The starting design is an antibody Fv, a pair of heavy-chain and light-chain variable domains, set against the tail assembly chaperone of Schleiferilactobacillus harbinensis. All structures and binding outcomes here are computed, and none has been checked by experiment.

Target sequence: MEFTQIDASVLEISKPVSVPLTQGNVRKSMGIMREIAKAQLGAEEPDKISAADQDGETAEIKQTIAGLDAQLKIFDDVNDYVIDVLKLTKHQQQKLDDITFTQLTELAGSIAAHILGIADTQPTEDDQKSNGQ

Starting design: VH: EVQLQQSGAELVKPGASVKLSCKASGYTFTRLAIHWVKQRPGQGLEWIGLIFPGAGKTYYNEKFKTRATLTVDKSSSTAYMQLSSLTSEDSAVYYCARSLSFYDFNAMGVWGTGTTVTVSS VL: QIVLTQSPALMAASPGEKVTITCSVSSSIDSDVLHWYQQKSETSPKPWIYGASDLLSGVPIRFSGSGSGTSYSLTISSLEAEDAATYYCQQGDGFTFTFGGGTKLEIK

The predicted pose of the binder on its target:
Amino acid sequence: MEFTQIDASVLEISKPVSVPLTQGNVRKSMGIMREIAKAQLGAEEPDKISAADQDGETAEIKQTIAGLDAQLKIFDDVNDYVIDVLKLTKHQQQKLDDITFTQLTELAGSIAAHILGIADTQPTEDDQKSNGQ
Amino acid sequence: EVQLQQSGAELVKPGASVKLSCKASGYTFTRLAIHWVKQRPGQGLEWIGLIFPGAGKTYYNEKFKTRATLTVDKSSSTAYMQLSSLTSEDSAVYYCARSLSFYDFNAMGVWGTGTTVTVSS
Amino acid sequence: QIVLTQSPALMAASPGEKVTITCSVSSSIDSDVLHWYQQKSETSPKPWIYGASDLLSGVPIRFSGSGSGTSYSLTISSLEAEDAATYYCQQGDGFTFTFGGGTKLEIK
């Protein structure tokens, strides 16, 4: 069984968390990345309005409610993903309440990238020393 | 502003190899995937493969897997595609394209201007 | 290996007409991974519609996209001369991607 190591220090977990590269974790990781992408694309185009809603007042109210519901859903889904994939204890789960939404989504993105094998590889101290020569 | 500047036109002989370049600017090169896409004259788009520059991880269309090689040079923010054993079927415009976002690597957002490869017959 | 079949391959329409282009997918996919591109003569493709229905920045609101599973469409509610182009659908399921054959739209 192959594993990846996750830096979860944002949750005050000092040692890297070992996560198995199971097909289940791969599938969950692909799903959460697509969900985050969809939410971020909508935020980048805040004035986009569905052609199906031509009543200005009704469309504005529905869009406001839909935006809040979508934000709450993505928040819950990302929390659930992090808890499930890292197998967080109840104590560790409480620390999720102490981080920002940006920190949470960055952590989820990092977990998913490591599981999918697409995380950026950073130079080691030896690599940096050699390149500096 | 995000730009993908592709290398100039290539005229090559059958059986040779070609190495095309795609220099990226205006974003963090190692964060976003680079796709390569083929378009023969008057034909549709054909996906060749992708590379994640940070990890060096690659995925290929099975049709090209034995002849295409995707690489990057992180220090110059440049992606490369090498295509070997060229035939007249390889005469085409080749595009590089950056993914739409970090999370949505399956959509192509910013496209290069293309490199024309002509395989002499 | 997911095959995308676009219909029609070629069409012509007059300004002001409603135009619908279809993309049939050989096996069911999540609509979030079905994308559309516009390509004008002698230029690079441009991303046009993301995830079946979300218009990308700068895309006129006369364009819309819809569909799920194996059947998707791009609609132009009132054709304008600048819409003459080839439109491609593309699926992004997993790590291996494919394009449809394209629909060339001409102005009568």
């Amino acid at each position: 069984m192959e594993f990846t190591q996750i830096d979860a220090s944002v949750l005050e977990i000092s040692k890297p968390v070992s996560v198995p590269l199971t097909q289940g974790n791969v599938r969950k990781s692909m799903g959460i990345m697509r969900e985050i992408a969809k939410a971020q694309l909508g935020a980048e185009e805040p004035d986009k309005i569905s052609a199906a809603d031509q009543d200005g007042e009704t469309a504005e109210i529905k869009q406001t409610i839909a935006g809040l519901d979508a934000q709450l859903k993505i928040f819950d889904d990302v929390n659930d993903y992090v808890i499930d994939v890292l197998k967080l204890t109840k104590h560790q789960q409480q620390k999720l309440d102490d981080i920002t939404f940006t920190q949470l989504t960055e952590l989820a993105g990092s977990i998913a990238a490591h599981i999918l094998g697409i995380a950026d590889t950073q130079p080691t101290e030896d690599d940096q020393k050699s390149n500096g020569q | 502003e995000v730009q993908l500047q592709q290398s100039g036109a290539e005229l090559v002989k059958p059986g040779a190899s070609v190495k095309l370049s795609c220099k990226a600017s205006g974003y963090t090169f190692t964060r976003l995937a680079i796709h390569w896409v083929k378009q023969r004259p008057g034909q549709g788009l054909e996906w060749i493969g992708l590379i994640f520059p940070g990890a060096g991880k690659t995925y290929y269309n099975e049709k090209f897997k034995t002849r295409a090689t995707l690489t990057v040079d992180k220090s110059s923010s440049t992606a490369y595609m090498q295509l070997s054993s060229l035939t007249s079927e390889d005469s085409a415009v080749y595009y590089c394209a950056r993914s739409l976002s970090f999370y949505d690597f399956n959509a192509m957002g910013v496209w290069g201007t293309g490199t024309t490869v002509t395989v002499s017959s | 290996q997911i095959v995308l079949t676009q219909s029609p391959a070629l069409m012509a329409a007059s300004p002001g007409e409603k135009v619908t282009i279809t993309c049939s997918v050989s096996s069911s996919i999540d609509s979030d991974v079905l994308h559309w591109y516009q390509q004008k003569s002698e230029t690079s493709p441009k991303p046009w519609i993301y995830g079946a229905s979300d218009l990308l920045s700068g895309v006129p609101i006369r364009f819309s996209g819809s569909g799920s599973g194996t059947s998707y469409s791009l609609t132009i509610s009132s054709l304008e001369a600048e819409d003459a182009a080839t439109y491609y659908c593309q699926q992004g399921d997993g790590f291996t991607f494919t394009f449809g054959g394209g629909t060339k739209l001409e102005i009568k």

Residues are numbered sequentially along each chain, not by an antibody convention. Heavy-chain CDR-H3 lies against the target's helices, around M33, I36, A37, Q40, G109 and A113. The light chain meets the same helical region at target M30, R34, K38, L41 and L116. Heavy-chain CDR-H1, CDR-H2 and framework K74 reach a target loop containing I118, D120 and T121.

Each variant is made from the reference, the best design so far, and compared with it. The first reference is the starting design.

Q: Light-chain Y50, a framework residue, rests against target L41. Is the Y50→D variant predicted to gain or lose affinity?

A: It gains predicted affinity and becomes the reference. The aspartate still touches L41, while heavy-chain G54 loses one hydrogen bond to target T121. Aspartate is not an obvious partner for leucine, and these contacts do not explain the gain.

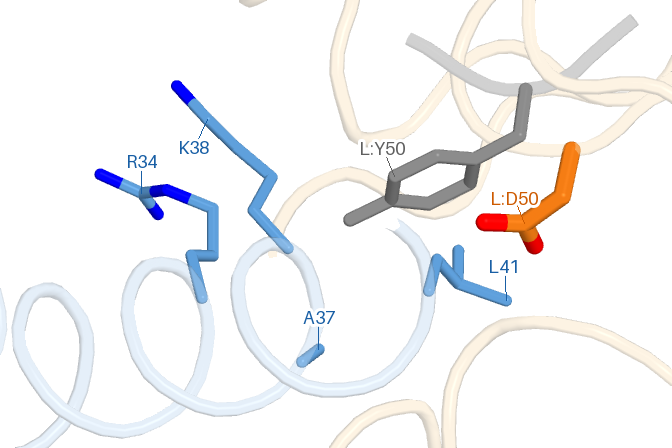
Light-chain Y50→D beside target R34, A37, K38 and L41, with the old side chain in gray, the new one in orange and target residues in blue. Dashes in these pictures mark polar contacts in a single prediction; a bond that most other predictions lack is treated as absent in the text.

Q: Heavy-chain F105, in CDR-H3, lies against target M33. What is the predicted verdict on F105→I: a help, a hindrance, or neither?

A: A large hindrance, so F105 stays. The variant cannot be placed reliably on the target, leaving no new contacts to interpret. Isoleucine is also hydrophobic, so the ring's reach and flat face probably matter beside the methionine.

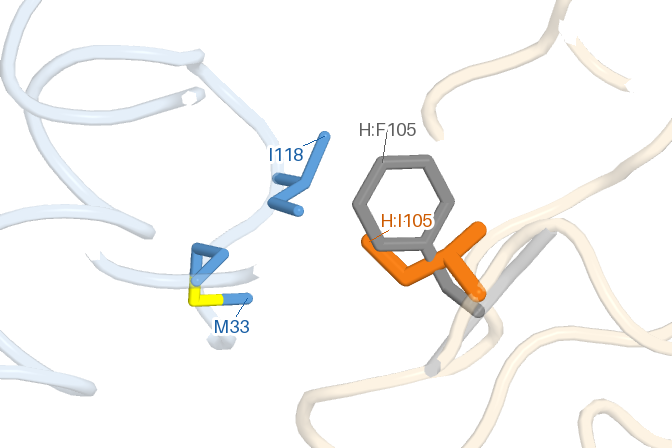
Heavy-chain F105→I, laid onto the earlier design's pose, with target M33 and I118.

Q: Light-chain F95, in CDR-L3, touches target M30 and L116. Can the F95→D variant out-bind the reference in the prediction?

A: No, it falls far short, and F95 is retained. No dependable binding position emerges. A short, charged side chain is probably a poor substitute for a ring between two nonpolar residues.

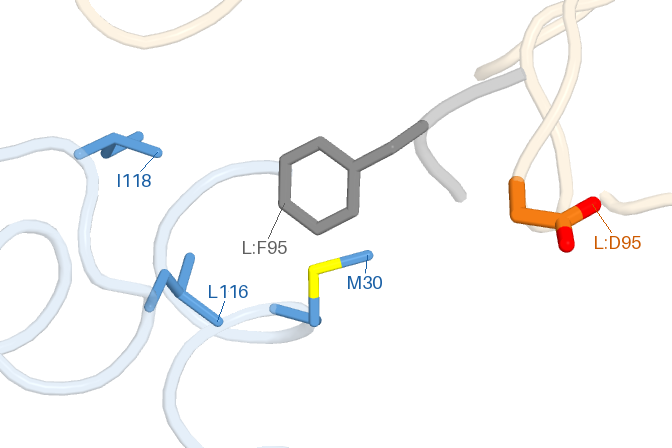
Light-chain F95→D, laid onto the earlier design's pose, with target M30, L116 and I118.

Q: Heavy-chain Y103, in CDR-H3, touches target M33, I36, A37, Q40 and G109 and hydrogen-bonds to the backbone of T105. Light-chain D50 touches target L41. Light-chain D54, in CDR-L2, forms a salt bridge with target K48 but sits near the like charge of E45. Is a variant combining heavy-chain Y103→F with light-chain D50→Y and D54→I expected to outperform the reference at binding?

A: Yes, it is predicted to outperform, and all three edits carry forward. F103 gives up the hydrogen bond but keeps the other contacts. The restored Y50 touches L41, and I54 has no consistent partner. Heavy-chain F105 also gains contact with target I118, and light-chain D32 with target R34. A plain ring may suit the largely nonpolar site, and losing the repulsion from E45 may offset the lost salt bridge, but no single edit can be credited.

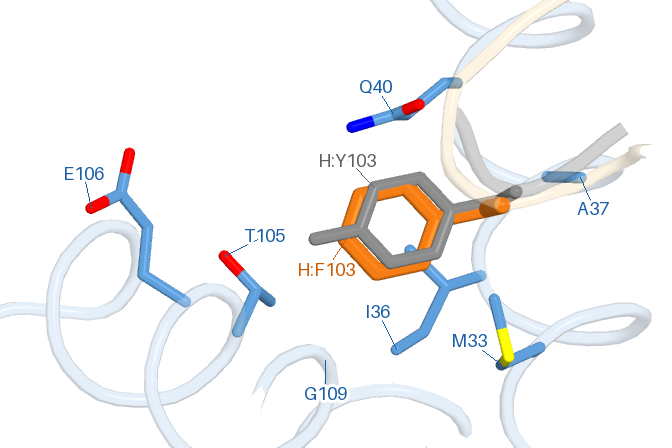
Heavy-chain Y103→F among target M33, I36, A37, Q40, T105, E106 and G109.

Q: Heavy-chain F103 now sits among target M33, I36, A37, Q40 and G109. Does the F103→Q variant gain or lose predicted affinity?

A: It loses a great deal of predicted affinity, so F103 stays. The modelled placement becomes too uncertain to read. A flexible, polar glutamine probably cannot cover this surface as an aromatic ring does.

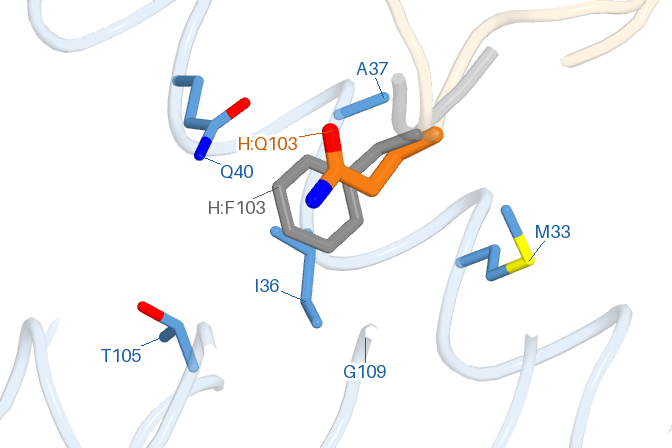
Heavy-chain F103→Q with target M33, I36, A37, Q40, T105 and G109.

Q: Heavy-chain T30, in CDR-H1, hydrogen-bonds to target D120, while heavy-chain F52 and A55, in CDR-H2, both touch target I118. Are T30→S, F52→L and A55→Y together a predicted help, a hindrance, or neither?

A: A large hindrance, and none is kept. S30 loses the hydrogen bond and only grazes I118, which L52 still touches. Y55 spreads over target G117 and A119 through Q122, hydrogen-bonding to the A119 backbone. Elsewhere, heavy-chain F105 gains target L116, but heavy-chain F103 loses target G109, and light-chain D30 and D93 lose their salt bridges to target R34. The new loop contacts may come at the expense of the fit on the helices, though the responsible edit is unclear.

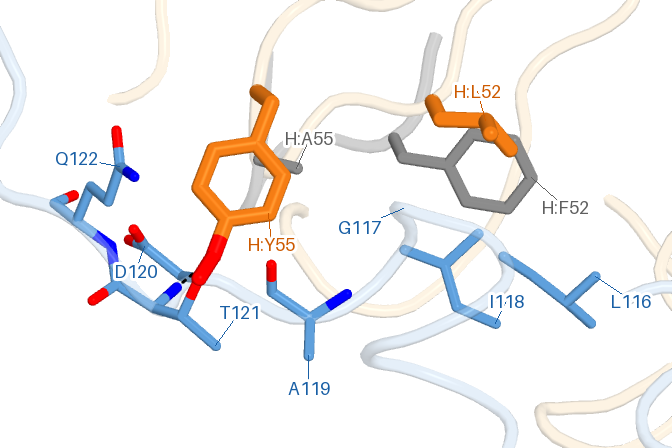
Heavy-chain A55→Y and F52→L beside target L116 through Q122.

Q: Heavy-chain F52 leans on target I118. With F52→H alone, can the variant out-bind the reference in the model?

A: No, it falls far short, and F52 remains. Histidine still touches I118, and heavy-chain K57 and Y59 pick up contacts with target G117 and L116. However, heavy-chain T30 and K74 lose their bonds to target D120, and light-chain D30 loses its bridge to target R34. The smaller, more polar ring may seat the loop differently, disturbing bonds some distance away.

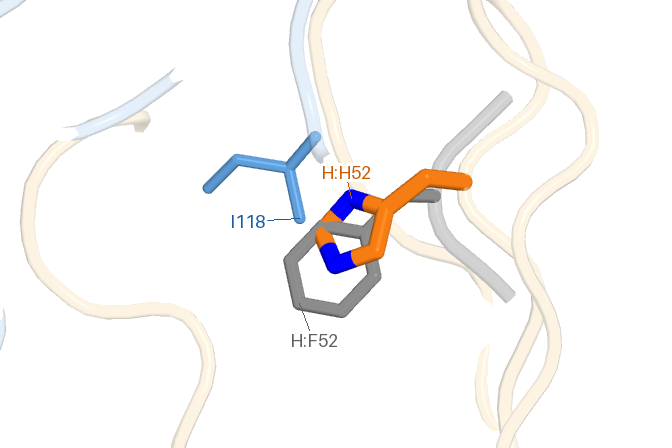
Heavy-chain F52→H beside target I118.

Q: In the current reference, light-chain F95 rests on target M30. Is the F95→I variant expected to bind better?

A: No, it is predicted to underperform by a wide margin, so F95 stays. Isoleucine only brushes M30. Heavy-chain F105 loses target I118, and light-chain D93 loses its bridge to target R34. Since aspartate also fares badly here, the position seems to need the ring's size and shape as well as nonpolar character.

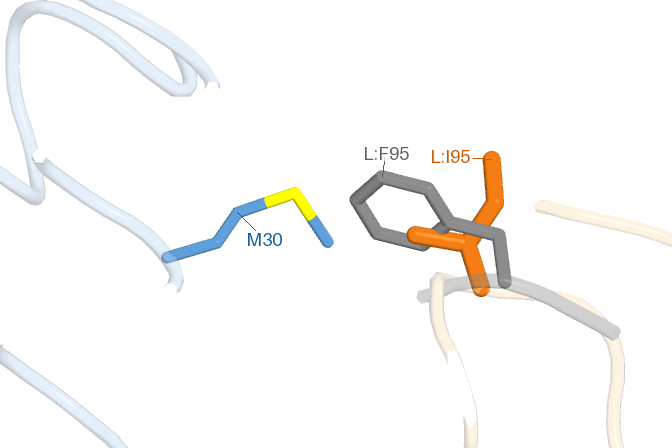
Light-chain F95→I beside target M30.

Q: Light-chain F97, in CDR-L3, makes no lasting contact with the target. Does F97→V raise or lower predicted affinity?

A: It raises predicted affinity, giving a new reference. Valine has no regular target partner either, so the contacts offer no explanation. An indirect effect on how the antibody's loops sit is possible.

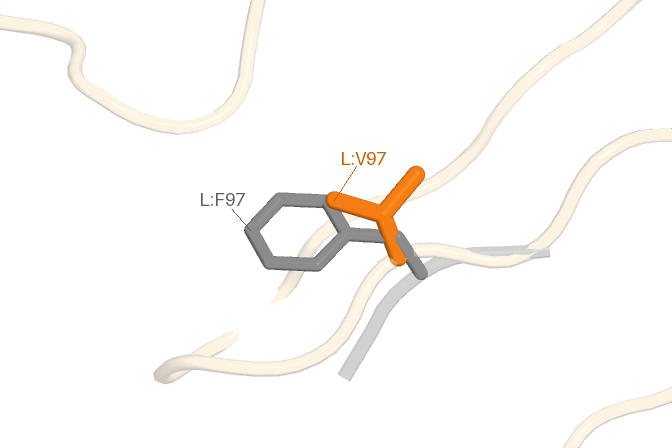
Light-chain F97→V, with no target residue close enough to be drawn.

Q: Heavy-chain G54, in CDR-H2, makes a backbone-to-backbone hydrogen bond with target T121. Heavy-chain L100, in CDR-H3, grazes target L41, and light-chain G94, in CDR-L3, grazes target M30. What is the predicted verdict on heavy-chain G54→N and L100→F combined with light-chain G94→A?

A: A hindrance, and the reference stands. The binder shifts on the target. F100 and A94 make fuller contact with L41 and M30, and light-chain I54 also reaches L41. N54, however, loses the backbone bond and only skims target I118, A119 and D120. That loss may outweigh the added packing, but the edits are not tested separately.

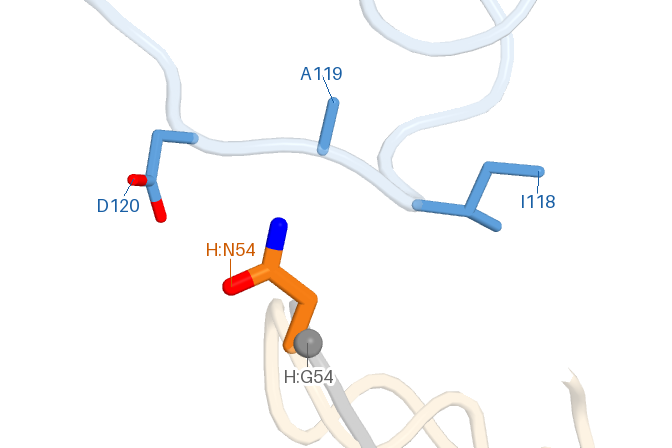
Heavy-chain G54→N near target I118, A119 and D120, with the old binder laid onto the new pose.

Q: Heavy-chain L32, in CDR-H1, has no consistent contact with the target. Can the L32→N variant out-bind the reference in the prediction?

A: Yes, it can, and it becomes the reference. Asparagine makes no regular contact either, but heavy-chain T30 now presses against target D120, and light-chain I54 touches target K38. Any benefit is probably indirect, perhaps through the shape of CDR-H1.

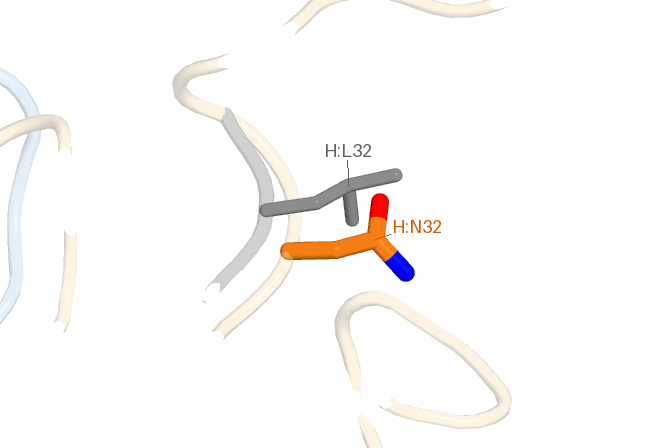
Heavy-chain L32→N, with no target residue near enough to be drawn.

Q: Heavy-chain F52 still contacts target I118. Is the F52→Y variant predicted to outperform the reference at binding?

A: No, it underperforms, and F52 is kept. Tyrosine also touches I118, so the contacts alone do not account for the drop. Together with the histidine result, it suggests that polar groups on the ring are unwelcome here.

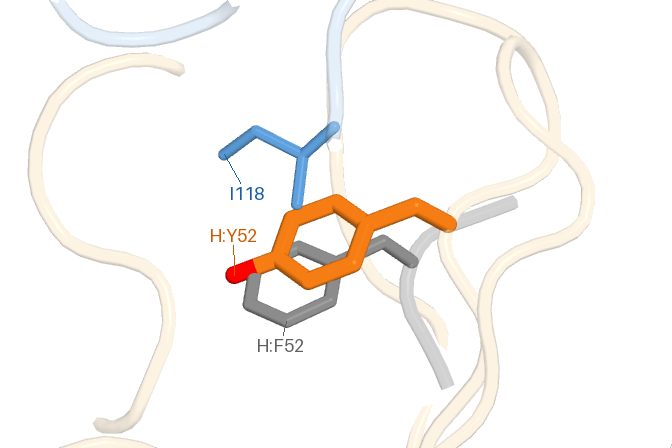
Heavy-chain F52→Y beside target I118.

Q: Heavy-chain F103 covers target M33, I36, A37 and Q40. Does the F103→L variant gain or lose predicted affinity?

A: Predicted affinity drops sharply, so F103 stays. Leucine keeps M33, I36 and A37 but not Q40. Heavy-chain R31 also loses a salt bridge to target E106, and heavy-chain F102 loses target G109. Tyrosine and phenylalanine both serve here while glutamine and leucine do not, which points to a need for a broad aromatic side chain.

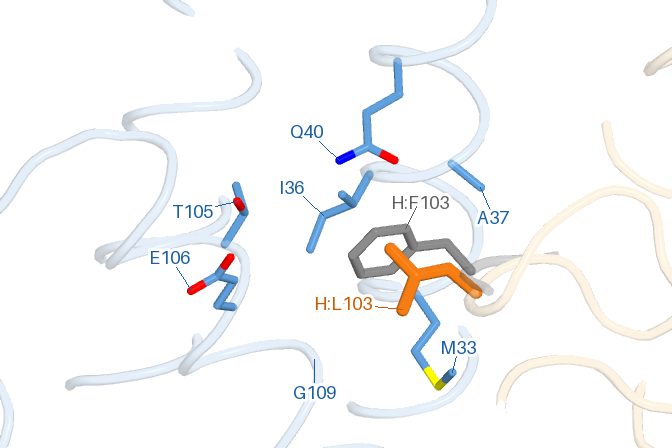
Heavy-chain F103→L among target M33, I36, A37, Q40, T105, E106 and G109.

Q: Heavy-chain F102, in CDR-H3, touches target M33 and G109. Is F102→Y a help, a hindrance, or neither for predicted binding?

A: Neither, really, and the reference is unchanged. Tyrosine loses M33 but keeps G109 and hydrogen-bonds to its backbone, while heavy-chain F103 gains target T105. The gains and the loss may roughly cancel.

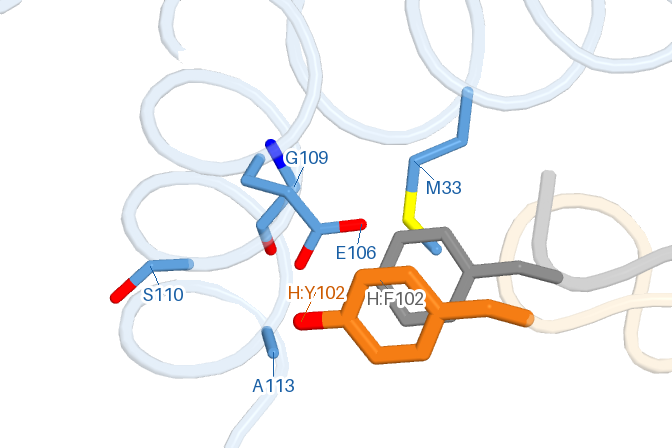
Heavy-chain F102→Y with target M33, E106, G109, S110 and A113.

The best design overall is the reference established by heavy-chain L32→N. It differs from the start by heavy-chain L32→N and Y103→F and light-chain D54→I and F97→V, with light-chain position 50 back at tyrosine. It is predicted to bind far better than the starting design, and its interface is modelled with confidence.

Final design: VH: EVQLQQSGAELVKPGASVKLSCKASGYTFTRNAIHWVKQRPGQGLEWIGLIFPGAGKTYYNEKFKTRATLTVDKSSSTAYMQLSSLTSEDSAVYYCARSLSFFDFNAMGVWGTGTTVTVSS VL: QIVLTQSPALMAASPGEKVTITCSVSSSIDSDVLHWYQQKSETSPKPWIYGASILLSGVPIRFSGSGSGTSYSLTISSLEAEDAATYYCQQGDGFTVTFGGGTKLEIK

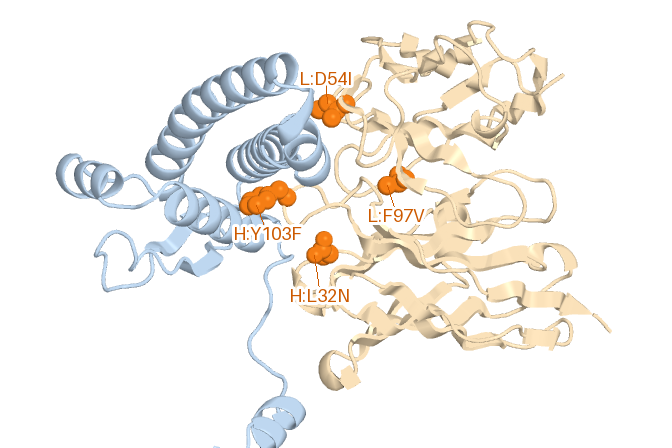
The whole final complex, with the target in pale blue, the binder in pale orange and the side chains that differ from the start as orange spheres.

Against this target, the predictions favor aromatic rings on the nonpolar surface. Heavy-chain F103 covers target M33, I36, A37 and Q40, heavy-chain F105 spans target M33 and I118, and light-chain F95 meets target M30 and L116. Every non-aromatic replacement tried at these positions fares far worse, even the hydrophobic ones. Heavy-chain position 52 prefers phenylalanine to histidine or tyrosine against target I118, whereas heavy-chain position 102 accepts phenylalanine or tyrosine.

Around those rings, the favored design has complementary polar partners. Light-chain D30 and D93 pair with target R34, light-chain D32 with target K38, and heavy-chain R31 with target E106. Heavy-chain T30, K74 and the G54 backbone hold the target loop at D120 and T121. Variants that break these bonds tend to be predicted worse, even when they add contacts elsewhere. The predictions therefore favor keeping the rings and their polar surroundings intact, avoiding smaller or more polar substitutes, and exploring nearby positions such as heavy-chain 32 and light-chain 97, where edits help without any steady contact of their own.